Swapping side chains in a nanobody against a DUF4440 protein

The target was a DUF4440 domain-containing protein from Alcanivoracaceae: MVMRRIYRLCLLGLLASSTLVHADVASRLMERYVQALQQKDGAALATLLAADARIKVTLLMGREPPMVISLTRAEYLQQQRALWNFANDYAVTVSDRSVLEKGEGAAVTFEQKERYQLLQGTLNRNSQMTLRTESRDGKSAITEIQARIKQW

The binder was a nanobody, which started as: DVQLVESGGGLVQPGGSLRLSCAASGFAVSEYAVGWFRQAPGKEREFIGAIFGLSGGEWYAYSEKGRFTISRDNSKNTLYLQMNSLRPEDTAVYYCAALVDDKETDTEKRYWGQGTLVTVSS

Structure prediction before any mutation:
């Protein structure tokens, strides 16, 4: 009776303090990330990224090997702002979200579909996204973005 | 301090080709996003494509399968637009644009060239 009560309290404390916090934080960061893209809000996007965030882009163009591009936080933000400034009718949707705990933080995976208008037609990008989230200086942030992109 | 100067526009017959140049000064084209736009009479300015070259990583807006090709010569600090199979509807003023950091205000500014006129007519 007493041991079962003590065991329940310890188990509930463990579940409430560790698993729910990491998964909930990662989901909220992913939601804010998507909202920043949808609103083309570079300042909001910047607040979500750790100062040392790493961005790795793999372009899957049906050629071997794929093109791999590594970006710093500043380079990524400049690229996103430039895209939104130069392109028309930028739109983004997401689907297939999954959250996994990864060591000291969490990873969120999802499919991202972007569309924007160029002179010669609509460009479409389907990306398999991974956002890694961790604590930095007492705040939760995105520390890594991986994108595996098909575009046409 | 930042300047973009387009050149290479002119009269060309349908089916012809033309290469536009955008000479940049006050920044390195290899370090910032630089792109091409056009504006036909009575229309809004349309985005053609850009090169997102930020030290070691280049990323292209997808426009390579069209009649237009964007390229860059970093040694001449110049962006190019190769236009093939030109049509009368390609008649427009063509503009170069760049998004460059303003270190004094810690913000980015978009700079435009003067534009160069392309007329496609027989």
């Amino acid at each position: 009776m007493v041991m079962r009560r003590i065991y329940r309290l310890c188990l509930l404390g463990l579940l409430a303090s560790s698993t729910l916090v990491h998964a909930d934080v990662a989901s909220r960061l992913m939601e804010r990330y998507v909202q920043a893209l949808q609103q083309k809000d570079g300042a909001a996007l910047a607040t979500l990224l750790a100062a040392d965030a790493r961005i790795k882009v793999t372009l899957l163009m049906g050629r071997e090997p794929p093109m791999v591009i590594s970006l710093t936080r500043a380079e990524y933000l400049q690229q996103q702002r430039a895209l939104w400034n130069f392109a028309n009718d930028y739109a983004v949707t997401v689907s297939d979200r999954s959250v996994l705990e990864k060591g000291e933080g969490a990873a969120v995976t999802f499919e991202q579909k972007e569309r924007y208008q160029l002179l010669q037609g609509t460009l479409n990008r389907n990306s398999q996204m991974t956002l890694r989230t961790e604590s930095r200086d007492g705040k939760s942030a995105i520390t890594e973005i991986q994108a595996r992109i098909k575009q046409w | 301090d930042v300047q973009l100067v387009e050149s290479g526009g002119g009269l060309v017959q349908p089916g012809g080709s033309l290469r536009l140049s955008c000479a940049a000064s006050g920044f390195a084209v290899s370090e910032y996003a630089v792109g091409w736009f056009r504006q036909a009479p009575g229309k809004e300015r349309e985005f053609i494509g850009a090169i997102f070259g930020l030290s070691g990583g280049e990323w292209y807006a997808y426009s390579e399968k069209g009649r237009f090709t964007i390229s860059r010569d970093n040694s001449k600090n110049t962006l190019y637009l190769q236009m093939n199979s030109l049509r009368p509807e390609d008649t427009a003023v063509y503009y170069c644009a760049a998004l460059v950091d303003d270190k004094e205000t810690d913000t980015e500014k978009r700079y435009w060239g003067q534009g160069t006129l392309v007329t496609v007519s027989s």

The site was largely helical, running from target Ala74 to Phe86, with further surface supplied by Ile69 and Leu118 in strands and Leu119 in a loop. The nanobody met it with all three CDR loops and part of its framework. Residues are numbered sequentially along each chain, not by an antibody scheme. All structures and outcomes here were computed, so they are plausible predictions that no measurement has checked. Each design was made from, and compared with, the best so far, called the reference.

The first design combined Y32W and L99M, and was predicted to bind far worse. Binder Tyr32 had rested against target Gln78, and binder Leu99 against target Arg81 and Ala82. After the swaps, the nanobody could not be placed reliably. A bulkier ring or a more flexible chain may have fitted poorly, but neither could be singled out, and both were dropped.

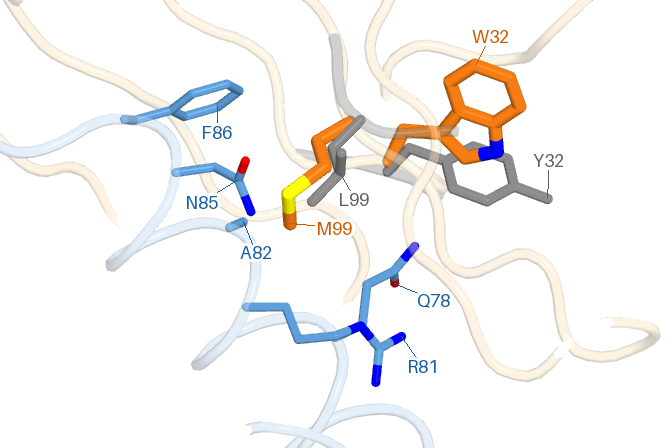
Y32W and L99M are overlaid on the reference pose near target Gln78, Arg81 and Ala82, with old side chains gray, new ones orange and target residues blue. Each close-up shows one of several predicted models, with close polar atoms joined by dashes; the text goes by what most predictions agree on, which may be fewer bonds.

With Y32N and F52D, predicted affinity fell sharply. Binder Phe52 had covered target Gln79, Ala82 and Leu83, a partly nonpolar patch where burying a carboxylate would probably be costly. No dependable complex emerged to test that idea, and the start remained the reference.

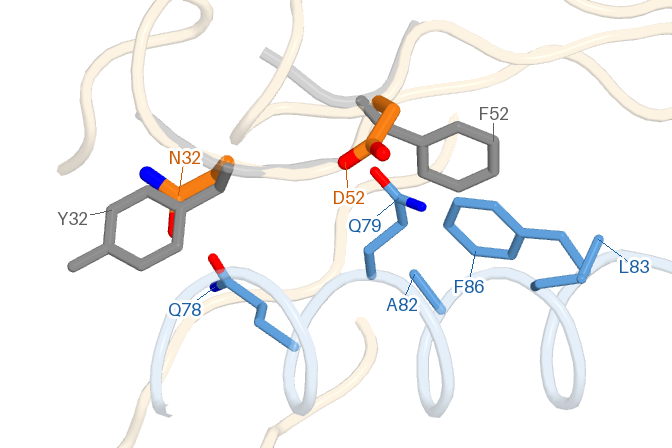
Y32N and F52D are overlaid on the reference pose near target Gln78, Gln79, Ala82 and Leu83.

D101V, in CDR3, was predicted to improve binding. The aspartate had had no consistent partner, while the valine just grazed target Gln78. Binder Leu99 gained contact with target Phe86, although binder Glu108 lost its salt bridge to target Arg81. Shedding an unpartnered charge may have mattered more than the faint new contact. This design became the reference.

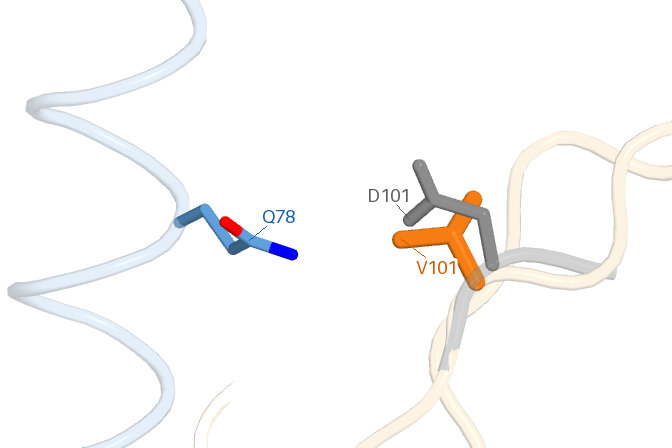
D101V is shown with target Gln78.

Next came F52L with E108D, which outperformed the reference in silico. Binder Leu52 kept the contact with target Gln79 but not Ala82, and binder Trp59 left target Ile69. Meanwhile binder Asp108 restored the salt bridge to target Arg81. The shorter acid may have placed its charge better, though its share of the gain was not isolated. Both swaps were carried forward.

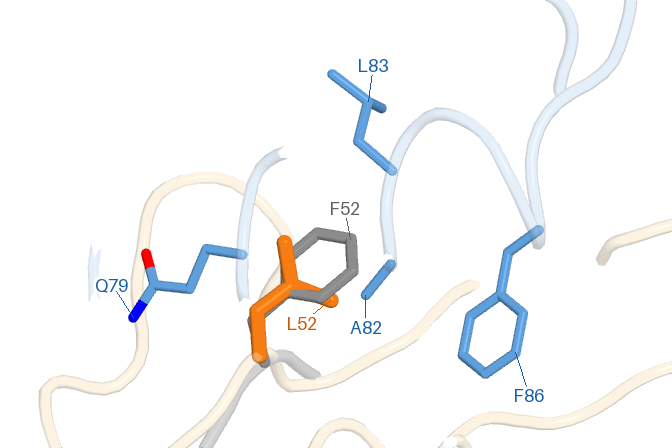
F52L is shown with target Gln79, Ala82, Leu83 and Phe86.

S55V, in CDR2, was predicted to be very harmful. The serine had only brushed target Ile69, yet valine left no trustworthy binding arrangement. So faint a contact did not explain the loss; perhaps the loop could not accommodate a branched, nonpolar side chain. Serine stayed.

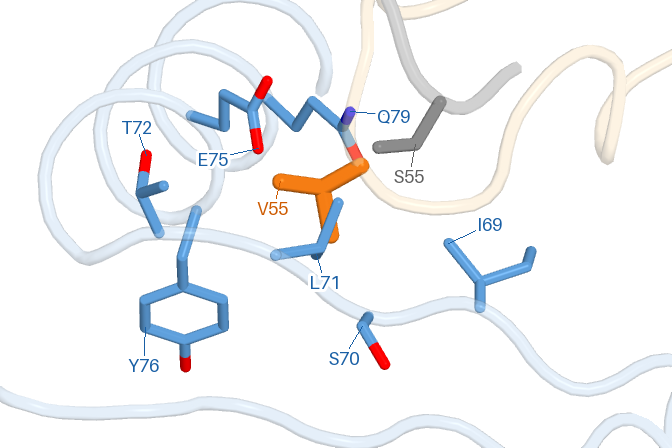
S55V is overlaid on the reference pose near target Ile69, Leu71 and Glu75.

Y32I with A98F was predicted to impair binding. Isoleucine still lay against target Gln78, and phenylalanine, like the alanine before it, scarcely reached target Phe86. Despite some gains elsewhere, binder Glu31 lost its backbone hydrogen bond to target Gln78, and binder Ala33 lost target Phe86, suggesting a disturbed CDR1. Neither swap was kept.

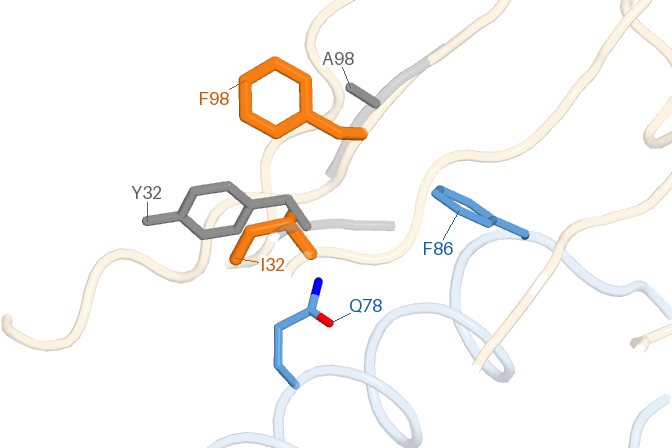
Y32I and A98F are shown with target Gln78 and Phe86.

When Y32Q, G57R and R110L went in together, predicted affinity rose. Binder Gln32 only skimmed target Gln78, while binder Arg57 lay against target Ile69, which glycine had hardly reached. Binder Leu110 gave up the arginine's hydrogen bonds to target Asn85 but stayed on target Phe86, a natural partner for a nonpolar chain.

The nanobody also shifted. Its framework lost contacts with target Ala87 and Leu119, while its Ala33 and Gly53 engaged target Gln78 and its Leu54 reached target Ala74. Closer seating on the helix may explain the gain, which could not be assigned to one swap. All three entered the reference.

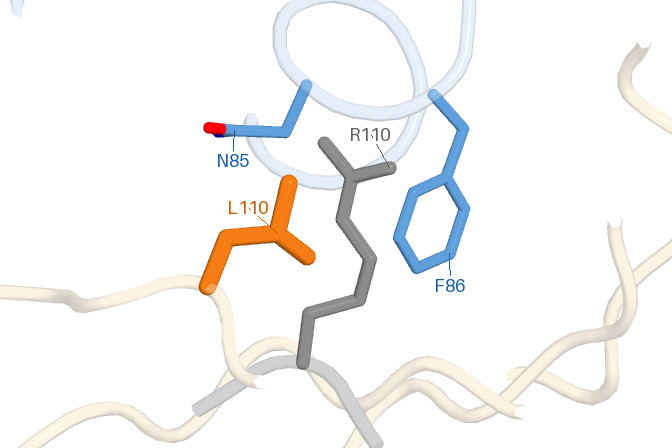
R110L is shown with target Asn85 and Phe86.

Q32E was predicted to be harmless, with binding about unchanged. Glutamate, like glutamine, made only glancing contact with target Gln78, so its charge probably remained exposed to water. The reference kept glutamine.

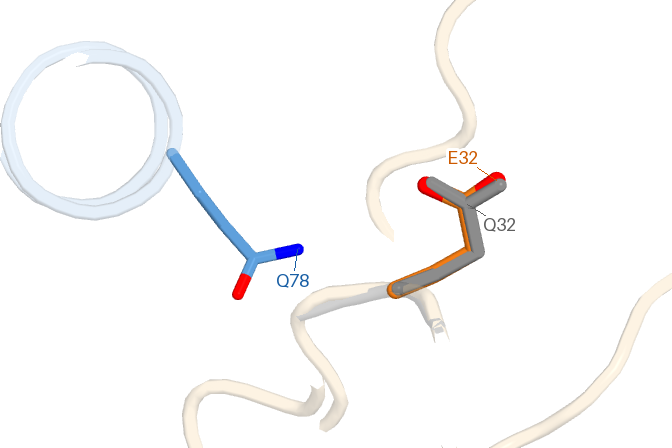
Q32E is shown with target Gln78.

The design with L54G and W59V underperformed badly in silico. Binder Leu54 had nestled against target Ala74, Glu75 and Gln78, and binder Trp59 against target Leu83 and Phe86. Shrinking both presumably removed much buried nonpolar surface, and no convincing complex remained. The pair was discarded.

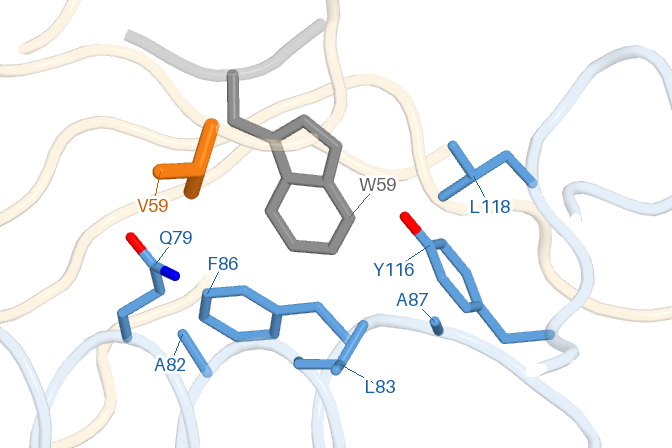
W59V is shown with target Leu83, Phe86 and Leu118.

V29I left predicted affinity essentially where it was. Neither side chain kept in touch with the target, so an extra carbon apparently had little to act on. The reference stood.

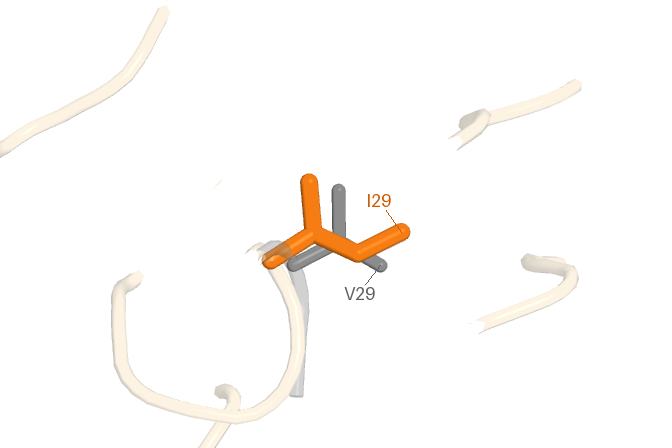
V29I is shown, with no target residue close enough to draw.

Together, Q32E, L52D and E58K were predicted to impair binding severely, and the binding geometry became uncertain. Q32E alone had been neutral, and binder Glu58 had had no lasting target contact. Suspicion therefore fell on replacing binder Leu52, which lay against target Gln79, with a charge, although the charge reversal at 58 could have contributed. None was retained.

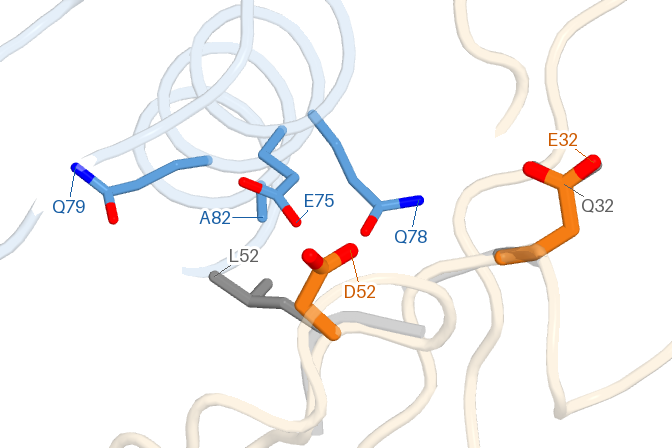
L52D and Q32E are overlaid on the reference pose near target Gln78, Gln79 and Ala82.

A design carrying Q32L, L54Q and S55N was predicted to bind worse. Binder position 32 stayed marginal, but Gln54 lost the leucine's hold on the helix, including a backbone hydrogen bond to target Gln78. Binder Asn55 met target Glu75 more loosely than serine had. Renewed framework contacts with target Leu119 apparently did not compensate, and the reference was unchanged.

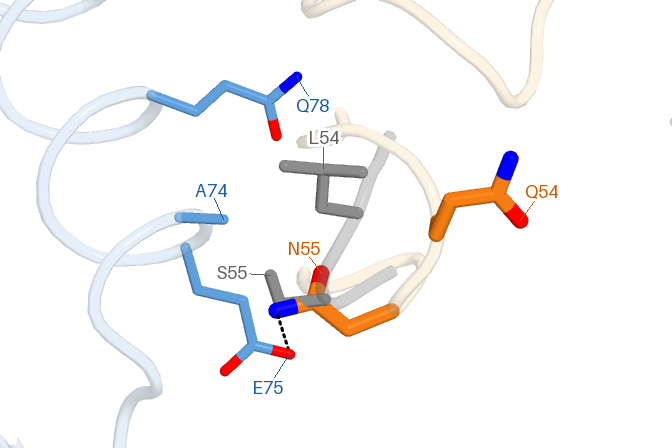
L54Q and S55N are shown with target Ala74, Glu75 and Gln78.

With L52D and D108E, predicted affinity fell steeply. The swaps altered the binder's partners for target Gln79 and Arg81, and no reliable placement was found. Glutamate at 108 had supported a complex earlier, making aspartate at 52 the likelier cause. Both were set aside.

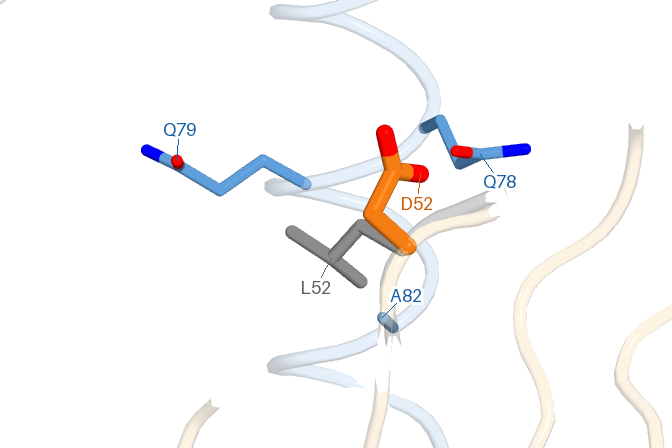
L52D is overlaid on the reference pose near target Gln78, Gln79 and Ala82.

E31L, G53F and S55K were jointly predicted to be very harmful. Binder Glu31 and Gly53 had both made backbone hydrogen bonds to target Gln78, and binder Ser55 had sat against target Glu75. Larger side chains in CDR2 may have prevented that close approach, but the structure was too uncertain to tell. The reference held.

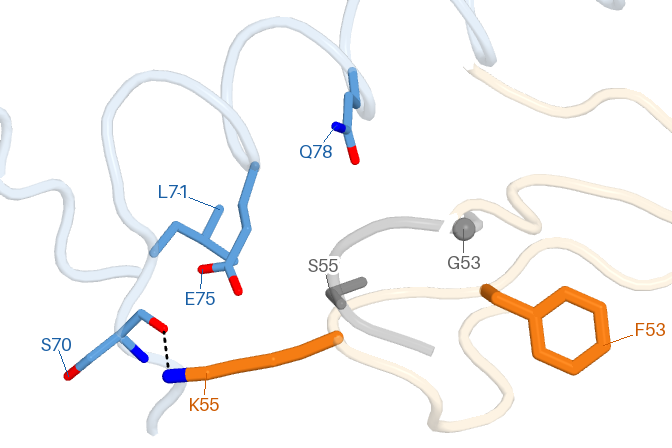
G53F and S55K are shown with target Leu71, Glu75 and Gln78.

The combination of L54F, S55D and D108L was predicted to bind far worse, with no credible complex. It enlarged a snugly placed leucine, put an acid beside target Glu75, and removed the acid paired with target Arg81. Any of these could have hurt, and none was adopted.

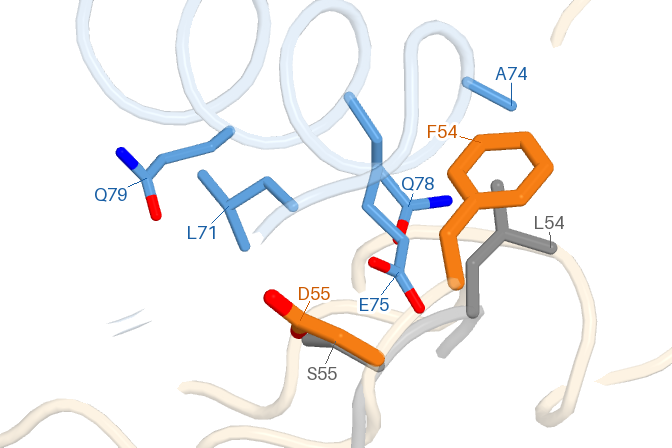
L54F and S55D are overlaid on the reference pose near target Ala74, Glu75 and Gln78.

The best design overall carried Y32Q, F52L, G57R, D101V, E108D and R110L, and was predicted to bind far better than the start: DVQLVESGGGLVQPGGSLRLSCAASGFAVSEQAVGWFRQAPGKEREFIGAILGLSGREWYAYSEKGRFTISRDNSKNTLYLQMNSLRPEDTAVYYCAALVVDKETDTDKLYWGQGTLVTVSS

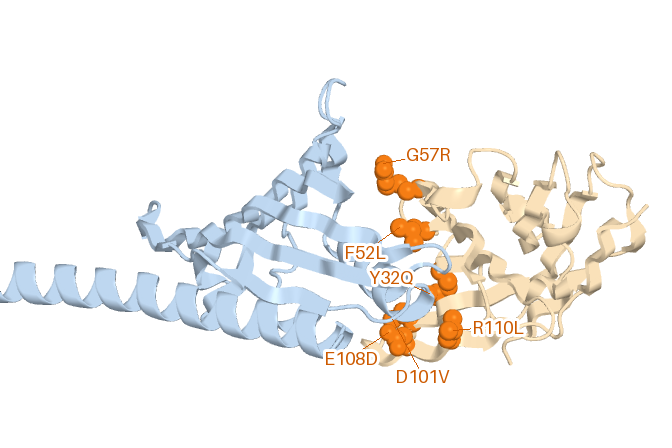
The whole final complex is shown with the target pale blue, the binder pale orange and the side chains that differ from the start as orange spheres.

So what did this target want? The predictions favored a nonpolar cradle for target Phe86, built from binder Ala33, Phe37, Phe47, Ala50, Trp59, Leu99 and Leu110. Around target Arg81, they favored valine over aspartate at binder position 101 and a salt-bridging aspartate at 108. Along the helix, they favored binder leucines at 52 and 54, small residues at 53 and 55, and backbone hydrogen bonds to target Gln78, with binder Arg57 reaching target Ile69 nearby. Binder positions 29 and 32 tolerated the conservative swaps tried alone.

The predictions argued against valine at binder position 55. Less certainly, because those swaps came in groups, they also argued against aspartate at 52, bulk at 53, charge at 55, and giving up Leu54, Trp59 or the acid at 108.